Fitting a nanobody to the charged face of a MIP18 family-like protein

A surface that mixes charged and greasy side chains is an awkward thing to bind, because covering the greasy patches also strips water from the charges beside them. This site on a bacterial MIP18 family-like domain-containing protein posed that problem, with arginines and glutamates set among tyrosines, valines and methionines. All structures and outcomes here were computed, not measured.

The target sequence: MAWTYCTINEMTTRERVYERLATVMDPELHVDIVSLGLIYRVVIKDGRIEVTMTLTTPGCPLAPVIERLITEALAPLEAKAVKLKLVWEPAWTKEMMSEEARLALGMV

The starting nanobody: QWQLVESGGGLVQAGGSLRLSCTASGRNANFDIMGWYRQTAGNEREWVAYITRGGYTNYADSVKGRFTISRDNAKNTVYLQMNSLKPEDTAVYYCAARLNGHPDPRDEDGYISWGQGTPVTVSS

At the start, most contacts came from the binder's long CDR3 loop, with others from CDR2 and the framework. Each round tested substitutions on the parent, the best design up to that point.

The opening substitution, R53Y in CDR2, rendered the binder less sticky in the prediction. Binder Arg53 had formed a salt bridge with target Glu99 while sitting near the like charge of target Arg102. The variant could not be placed reliably, so a poor fit for the bulky ring is only a guess.

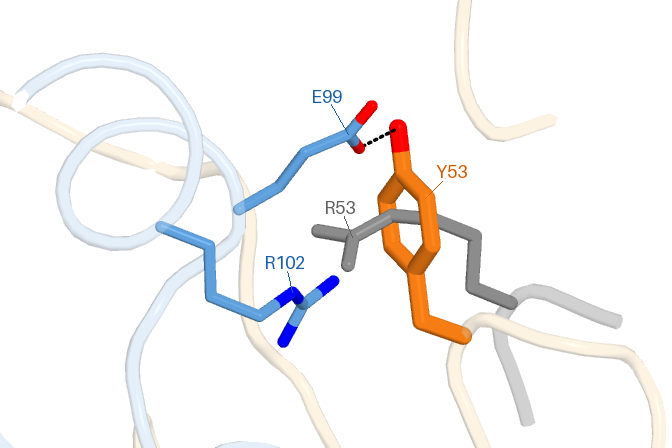
R53Y beside target Glu99 and Arg102, with the old side chain gray, the new one orange and target residues blue. Throughout, dashed lines are the polar contacts of just the one model drawn; some don't hold up in repeat predictions, and the text doesn't count them.

The predicted outcome of N100V, in CDR3, was a less stable complex. Binder Asn100 had rested against target Met96 and hydrogen-bonded to its backbone. Valine's side chain cannot make that bond, a possible cause, though no dependable structure emerged to check it.

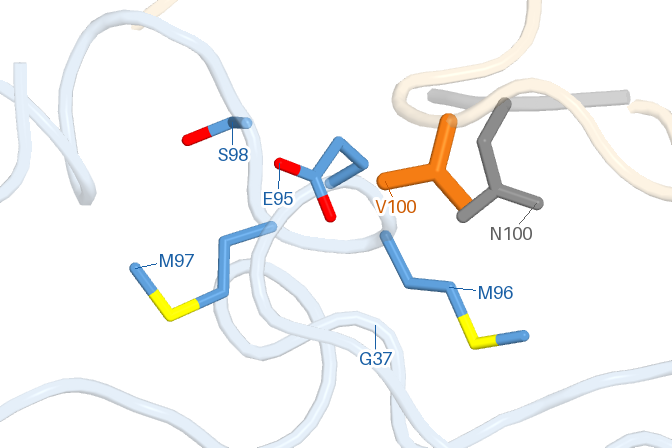
N100V laid onto the parent's pose, with target Gly37 and Glu95 through Ser98.

For R98I+I112G, both in CDR3, the computed call was worse. Binder Ile112 had leaned on target Tyr18, while binder Arg98 had no consistent partner. The variant's position was uncertain, and neither substitution could be blamed alone.

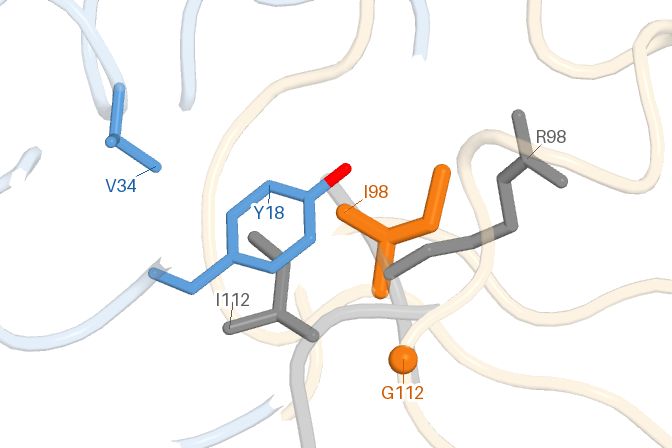
R98I+I112G with target Tyr18 and Val34.

In the modelling, R53N appeared neutral, and the parent stayed. Asparagine only grazed target Glu99, giving up the salt bridge but also the repulsion from target Arg102, while CDR3 picked up contacts with target Tyr18, Met96 and Ser98. The bridge therefore looked dispensable, suggesting that tyrosine's trouble had lain elsewhere, perhaps in its shape.

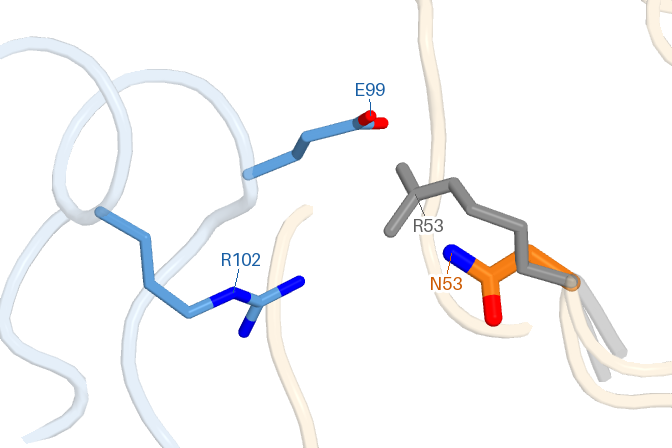
R53N with target Glu99 and Arg102.

The CDR3 pair D109Y+I112A was predicted to make the binder far stickier, and became the parent. Binder Asp109 had formed salt bridges with target Arg14 and Arg41. Tyrosine instead lay against both arginines, kept the contact with target Val43 and the backbone pairing with Val42, and added a backbone hydrogen bond to target Tyr18. An aromatic ring can cover arginine's flat end and hydrocarbon stem, plausibly at a lower cost in lost water than a carboxylate pays.

The smaller binder Ala112 still reached target Tyr18. Elsewhere, binder Gln1 and Trp2 gained backbone hydrogen bonds to target Glu19 and Glu15, respectively, while CDR3 lost some packing against target Tyr40 and Met96. This round alone could not divide the credit.

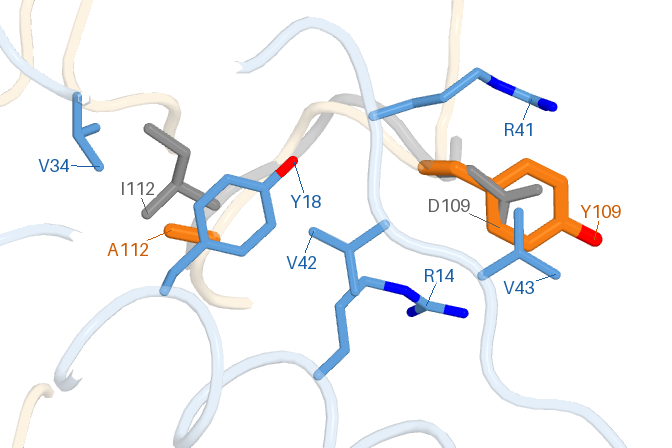
D109Y+I112A with target Arg14, Tyr18, Val34, Arg41, Val42 and Val43.

G101P, in CDR3, stabilized the modelled complex and was carried forward. Binder Gly101 had made a backbone hydrogen bond with target Met96, whereas proline nestled against target Glu95, Met96 and Met97. Binder Arg98 gained a hydrogen bond to the backbone of target Tyr40, although binder Asp32 let go of target Ser98 and Glu99. Added packing and a stiffer loop may have outweighed the losses.

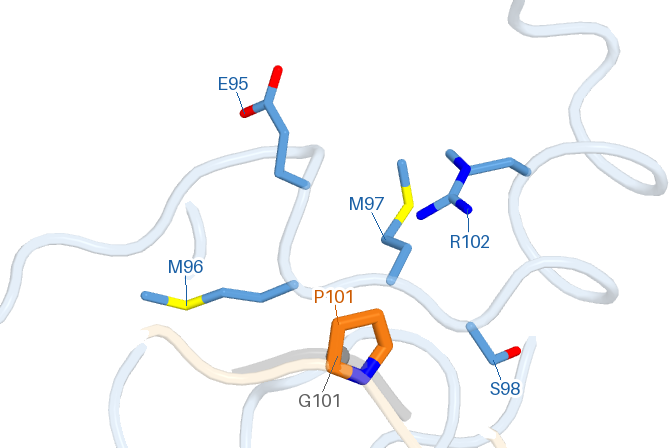
G101P with target Glu95 through Ser98 and Arg102.

Next door, H102S drew a computed call of no real difference and was not kept. Binder His102 had touched target Tyr40, and serine found no lasting contact, while binder Arg53 gained a salt bridge with target Glu100. The histidine ring seemed to contribute little on balance.

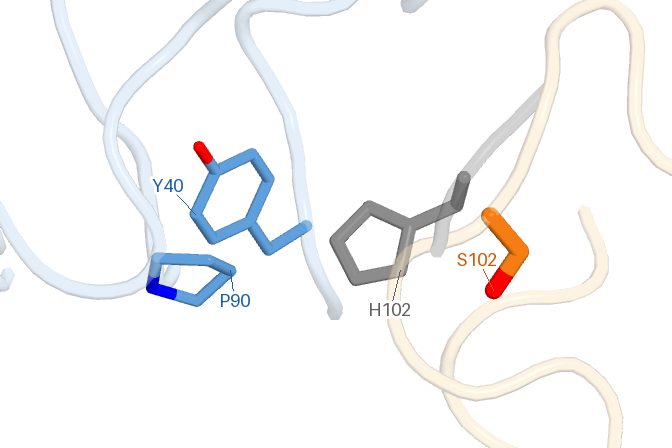
H102S with target Tyr40 and Pro90.

The reversal Y109D appeared to compromise predicted binding severely. Aspartate recovered the salt bridges with target Arg14 and Arg41 and retained the backbone hydrogen bonds. Because binder Ala112 stayed in place, this round isolated the value of the tyrosine: these arginines seemed to prefer its broad surface to an opposite charge.

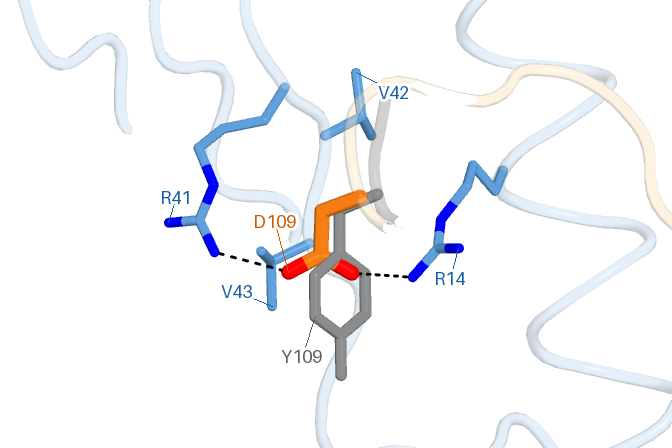
Y109D with target Arg14, Arg41, Val42 and Val43.

H102G made the modelled binder stickier and joined the parent. The histidine's contact with target Tyr40 gave way to a backbone-to-backbone hydrogen bond with target Met96. Binder Pro103 settled against Tyr40 instead, and binder Asp32 regained target Ser98 and Glu99. In exchange, binder Arg98 lost its bonds to the target backbone at Ile39 and Tyr40, and binder Pro101 left target Glu95. Since serine had brought no gain, the benefit probably owed more to glycine's backbone freedom than to removal of the ring.

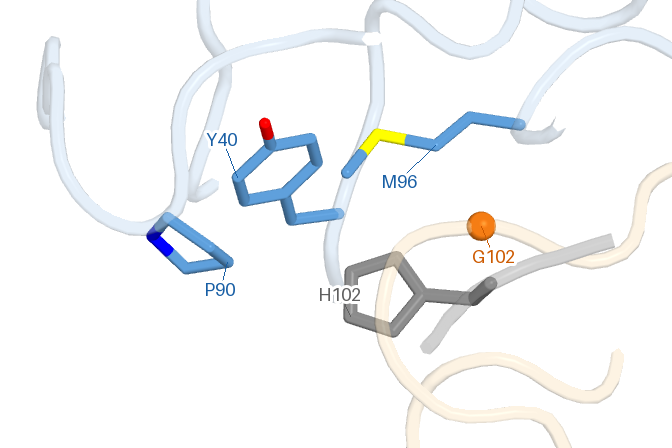
H102G with target Tyr40, Pro90 and Met96.

The computed outcome of D32Y, in CDR1, was a much less stable complex. Binder Asp32 had sat against target Ser98 and hydrogen-bonded to the backbone of Glu99. Tyrosine merely lay against Glu99, and a new salt bridge from binder Arg53 to target Glu100 did not compensate. Carboxylates suit exposed backbone amides near the start of a helix, which may have been the aspartate's role.

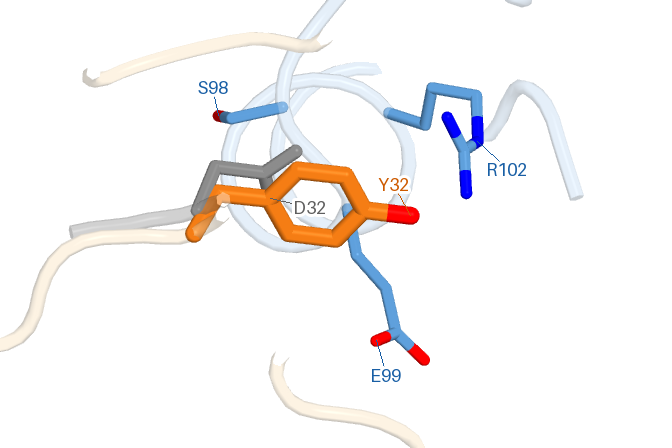
D32Y with target Ser98, Glu99 and Arg102.

For L99Q+P103V in CDR3, the predicted call was far worse. Binder Leu99 had covered target Val34, and binder Pro103 had fitted against target Tyr40 and Pro90. No trustworthy arrangement emerged for the variant. Added polarity on a greasy patch, a looser loop, or both could have been responsible.

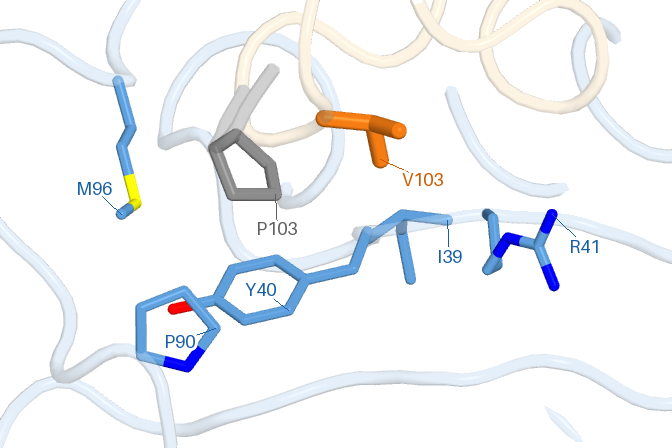
P103V from L99Q+P103V, laid onto the parent's pose, with target Ile39, Tyr40, Arg41, Pro90 and Met96.

By the modelling, P103V+Y109K appeared to weaken binding greatly. Valine left the proline's place at target Tyr40 and Pro90 and only brushed target Glu95 and Met96. Lysine held none of the tyrosine's contacts. Repulsion from target Arg14 and Arg41 was a reasonable suspect, but neither substitution was tested alone.

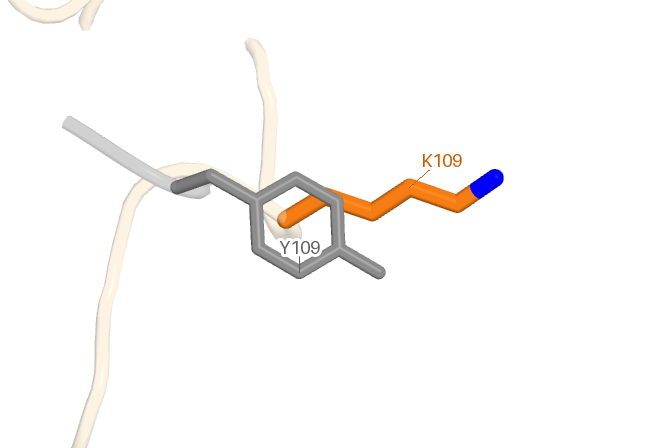
Y109K from P103V+Y109K, with the parent laid onto the new pose and no target residue close enough to draw.

D32N+L99F left the binder far less sticky in the prediction, and the pose shifted. Binder Asn32 bonded to the target backbone at Glu95, Met96 and Met97 rather than Glu99, while binder Phe99 spread from target Val34 onto Ser35 and Ser98. Meanwhile, binder Gly102 lost its bond to target Met96, and binder Trp2 lost target Glu15. The new contacts apparently could not replace the old arrangement.

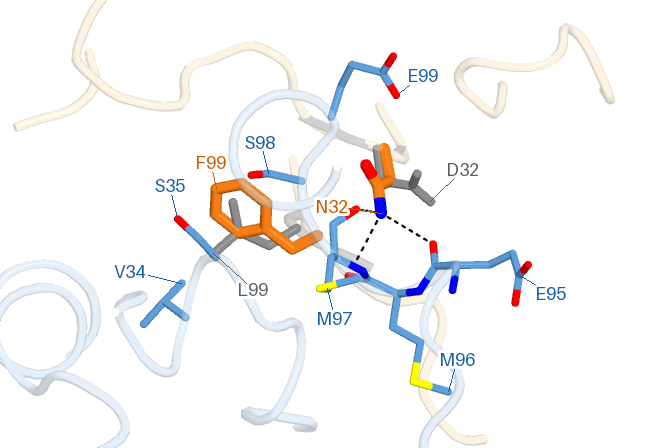
D32N+L99F, with the parent laid onto the new pose, beside target Val34, Ser35 and Glu95 through Glu99.

On its own, D32N sharply destabilized the computed complex. Asparagine made only glancing contact with target Ser98 and Glu99, without the aspartate's backbone hydrogen bond, and binder Pro101 slipped off target Met96. The two side chains are nearly the same size, so the result pointed to the charged carboxylate as the important feature.

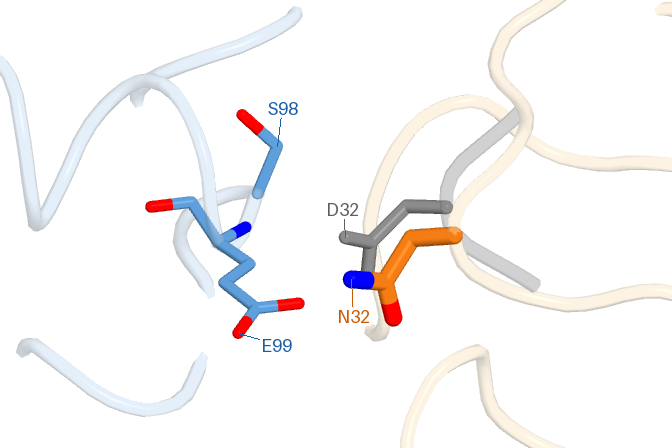
D32N with target Ser98 and Glu99.

For D107W, in CDR3, the modelled call was far worse. Binder Asp107 had formed a salt bridge with target Arg41, and the variant had no reliable placement. Lost charge or added bulk could explain it. Either way, the aspartate-to-aromatic trade favored at position 109 did not carry over to tryptophan here.

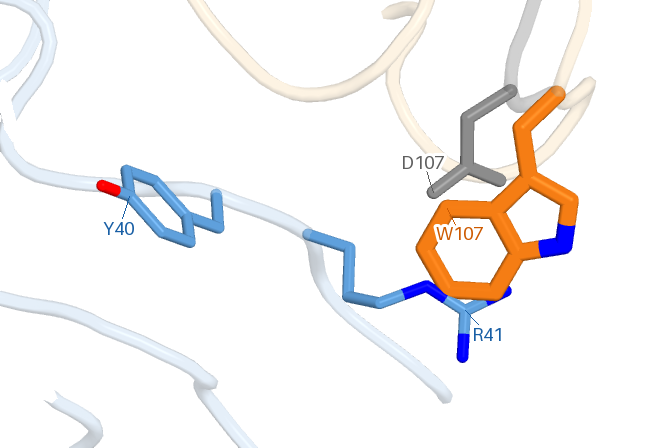
D107W laid onto the parent's pose, with target Tyr40 and Arg41.

D32L+Y109F appeared to cost a great deal of predicted binding. Phenylalanine reproduced the tyrosine's contacts, whereas leucine lost the aspartate's hold on target Ser98 and Glu99. Binder Asn28 and Phe31 found contacts around target Glu100, but binder Trp2 came away from target Glu15 and Tyr18. The other results at position 32 made leucine the likelier cause, without proving that the tyrosine's hydroxyl was expendable.

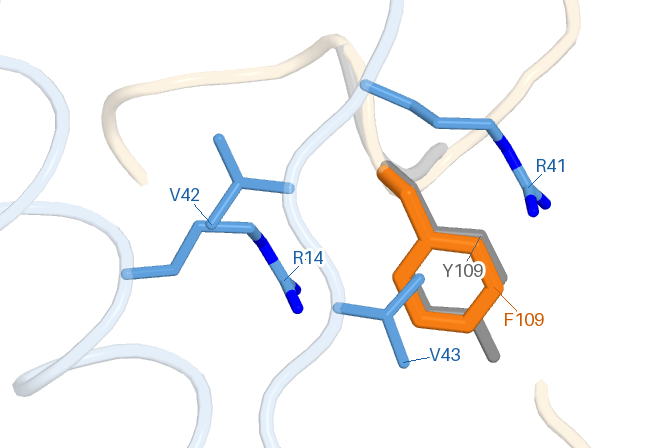
Y109F from D32L+Y109F, with target Arg14, Arg41, Val42 and Val43.

The best design overall carried G101P+H102G+D109Y+I112A. It had a confidently modelled interface and ranked far above the start in predicted binding.

Its sequence: QWQLVESGGGLVQAGGSLRLSCTASGRNANFDIMGWYRQTAGNEREWVAYITRGGYTNYADSVKGRFTISRDNAKNTVYLQMNSLKPEDTAVYYCAARLNPGPDPRDEYGYASWGQGTPVTVSS

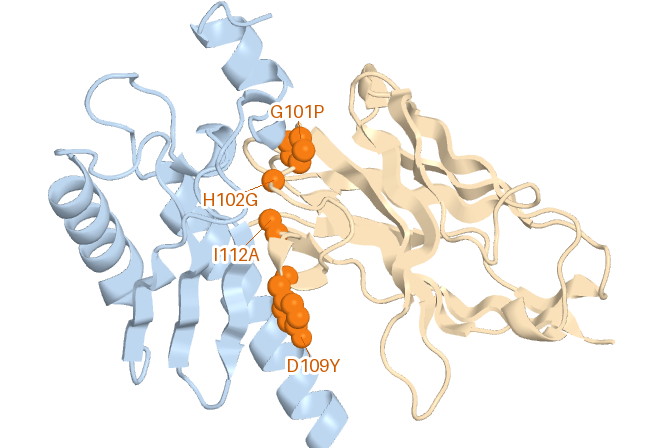
The final complex, with the target pale blue, the binder pale orange and side chains that differ from the start as orange spheres.

Against this target, the predictions favored an interface carried by CDR3. They preferred tyrosine at binder position 109, lying across target Arg14, Arg41 and Val43, with binder Asp107 retained to pair with Arg41. Beside target Met96, they favored proline at binder position 101 for packing and glycine at 102 for a backbone hydrogen bond. In CDR1, they wanted aspartate at 32, bonded to the backbone of target Glu99.

The best design also kept binder Leu99 on target Val34, binder Pro103 on target Tyr40 and Pro90, and binder Ala112 on target Tyr18, although those positions were only varied in pairs. The predictions argued against aspartate at 109, valine in place of binder Asn100, tyrosine at 53, tryptophan at 107, and even a close neutral substitute for Asp32.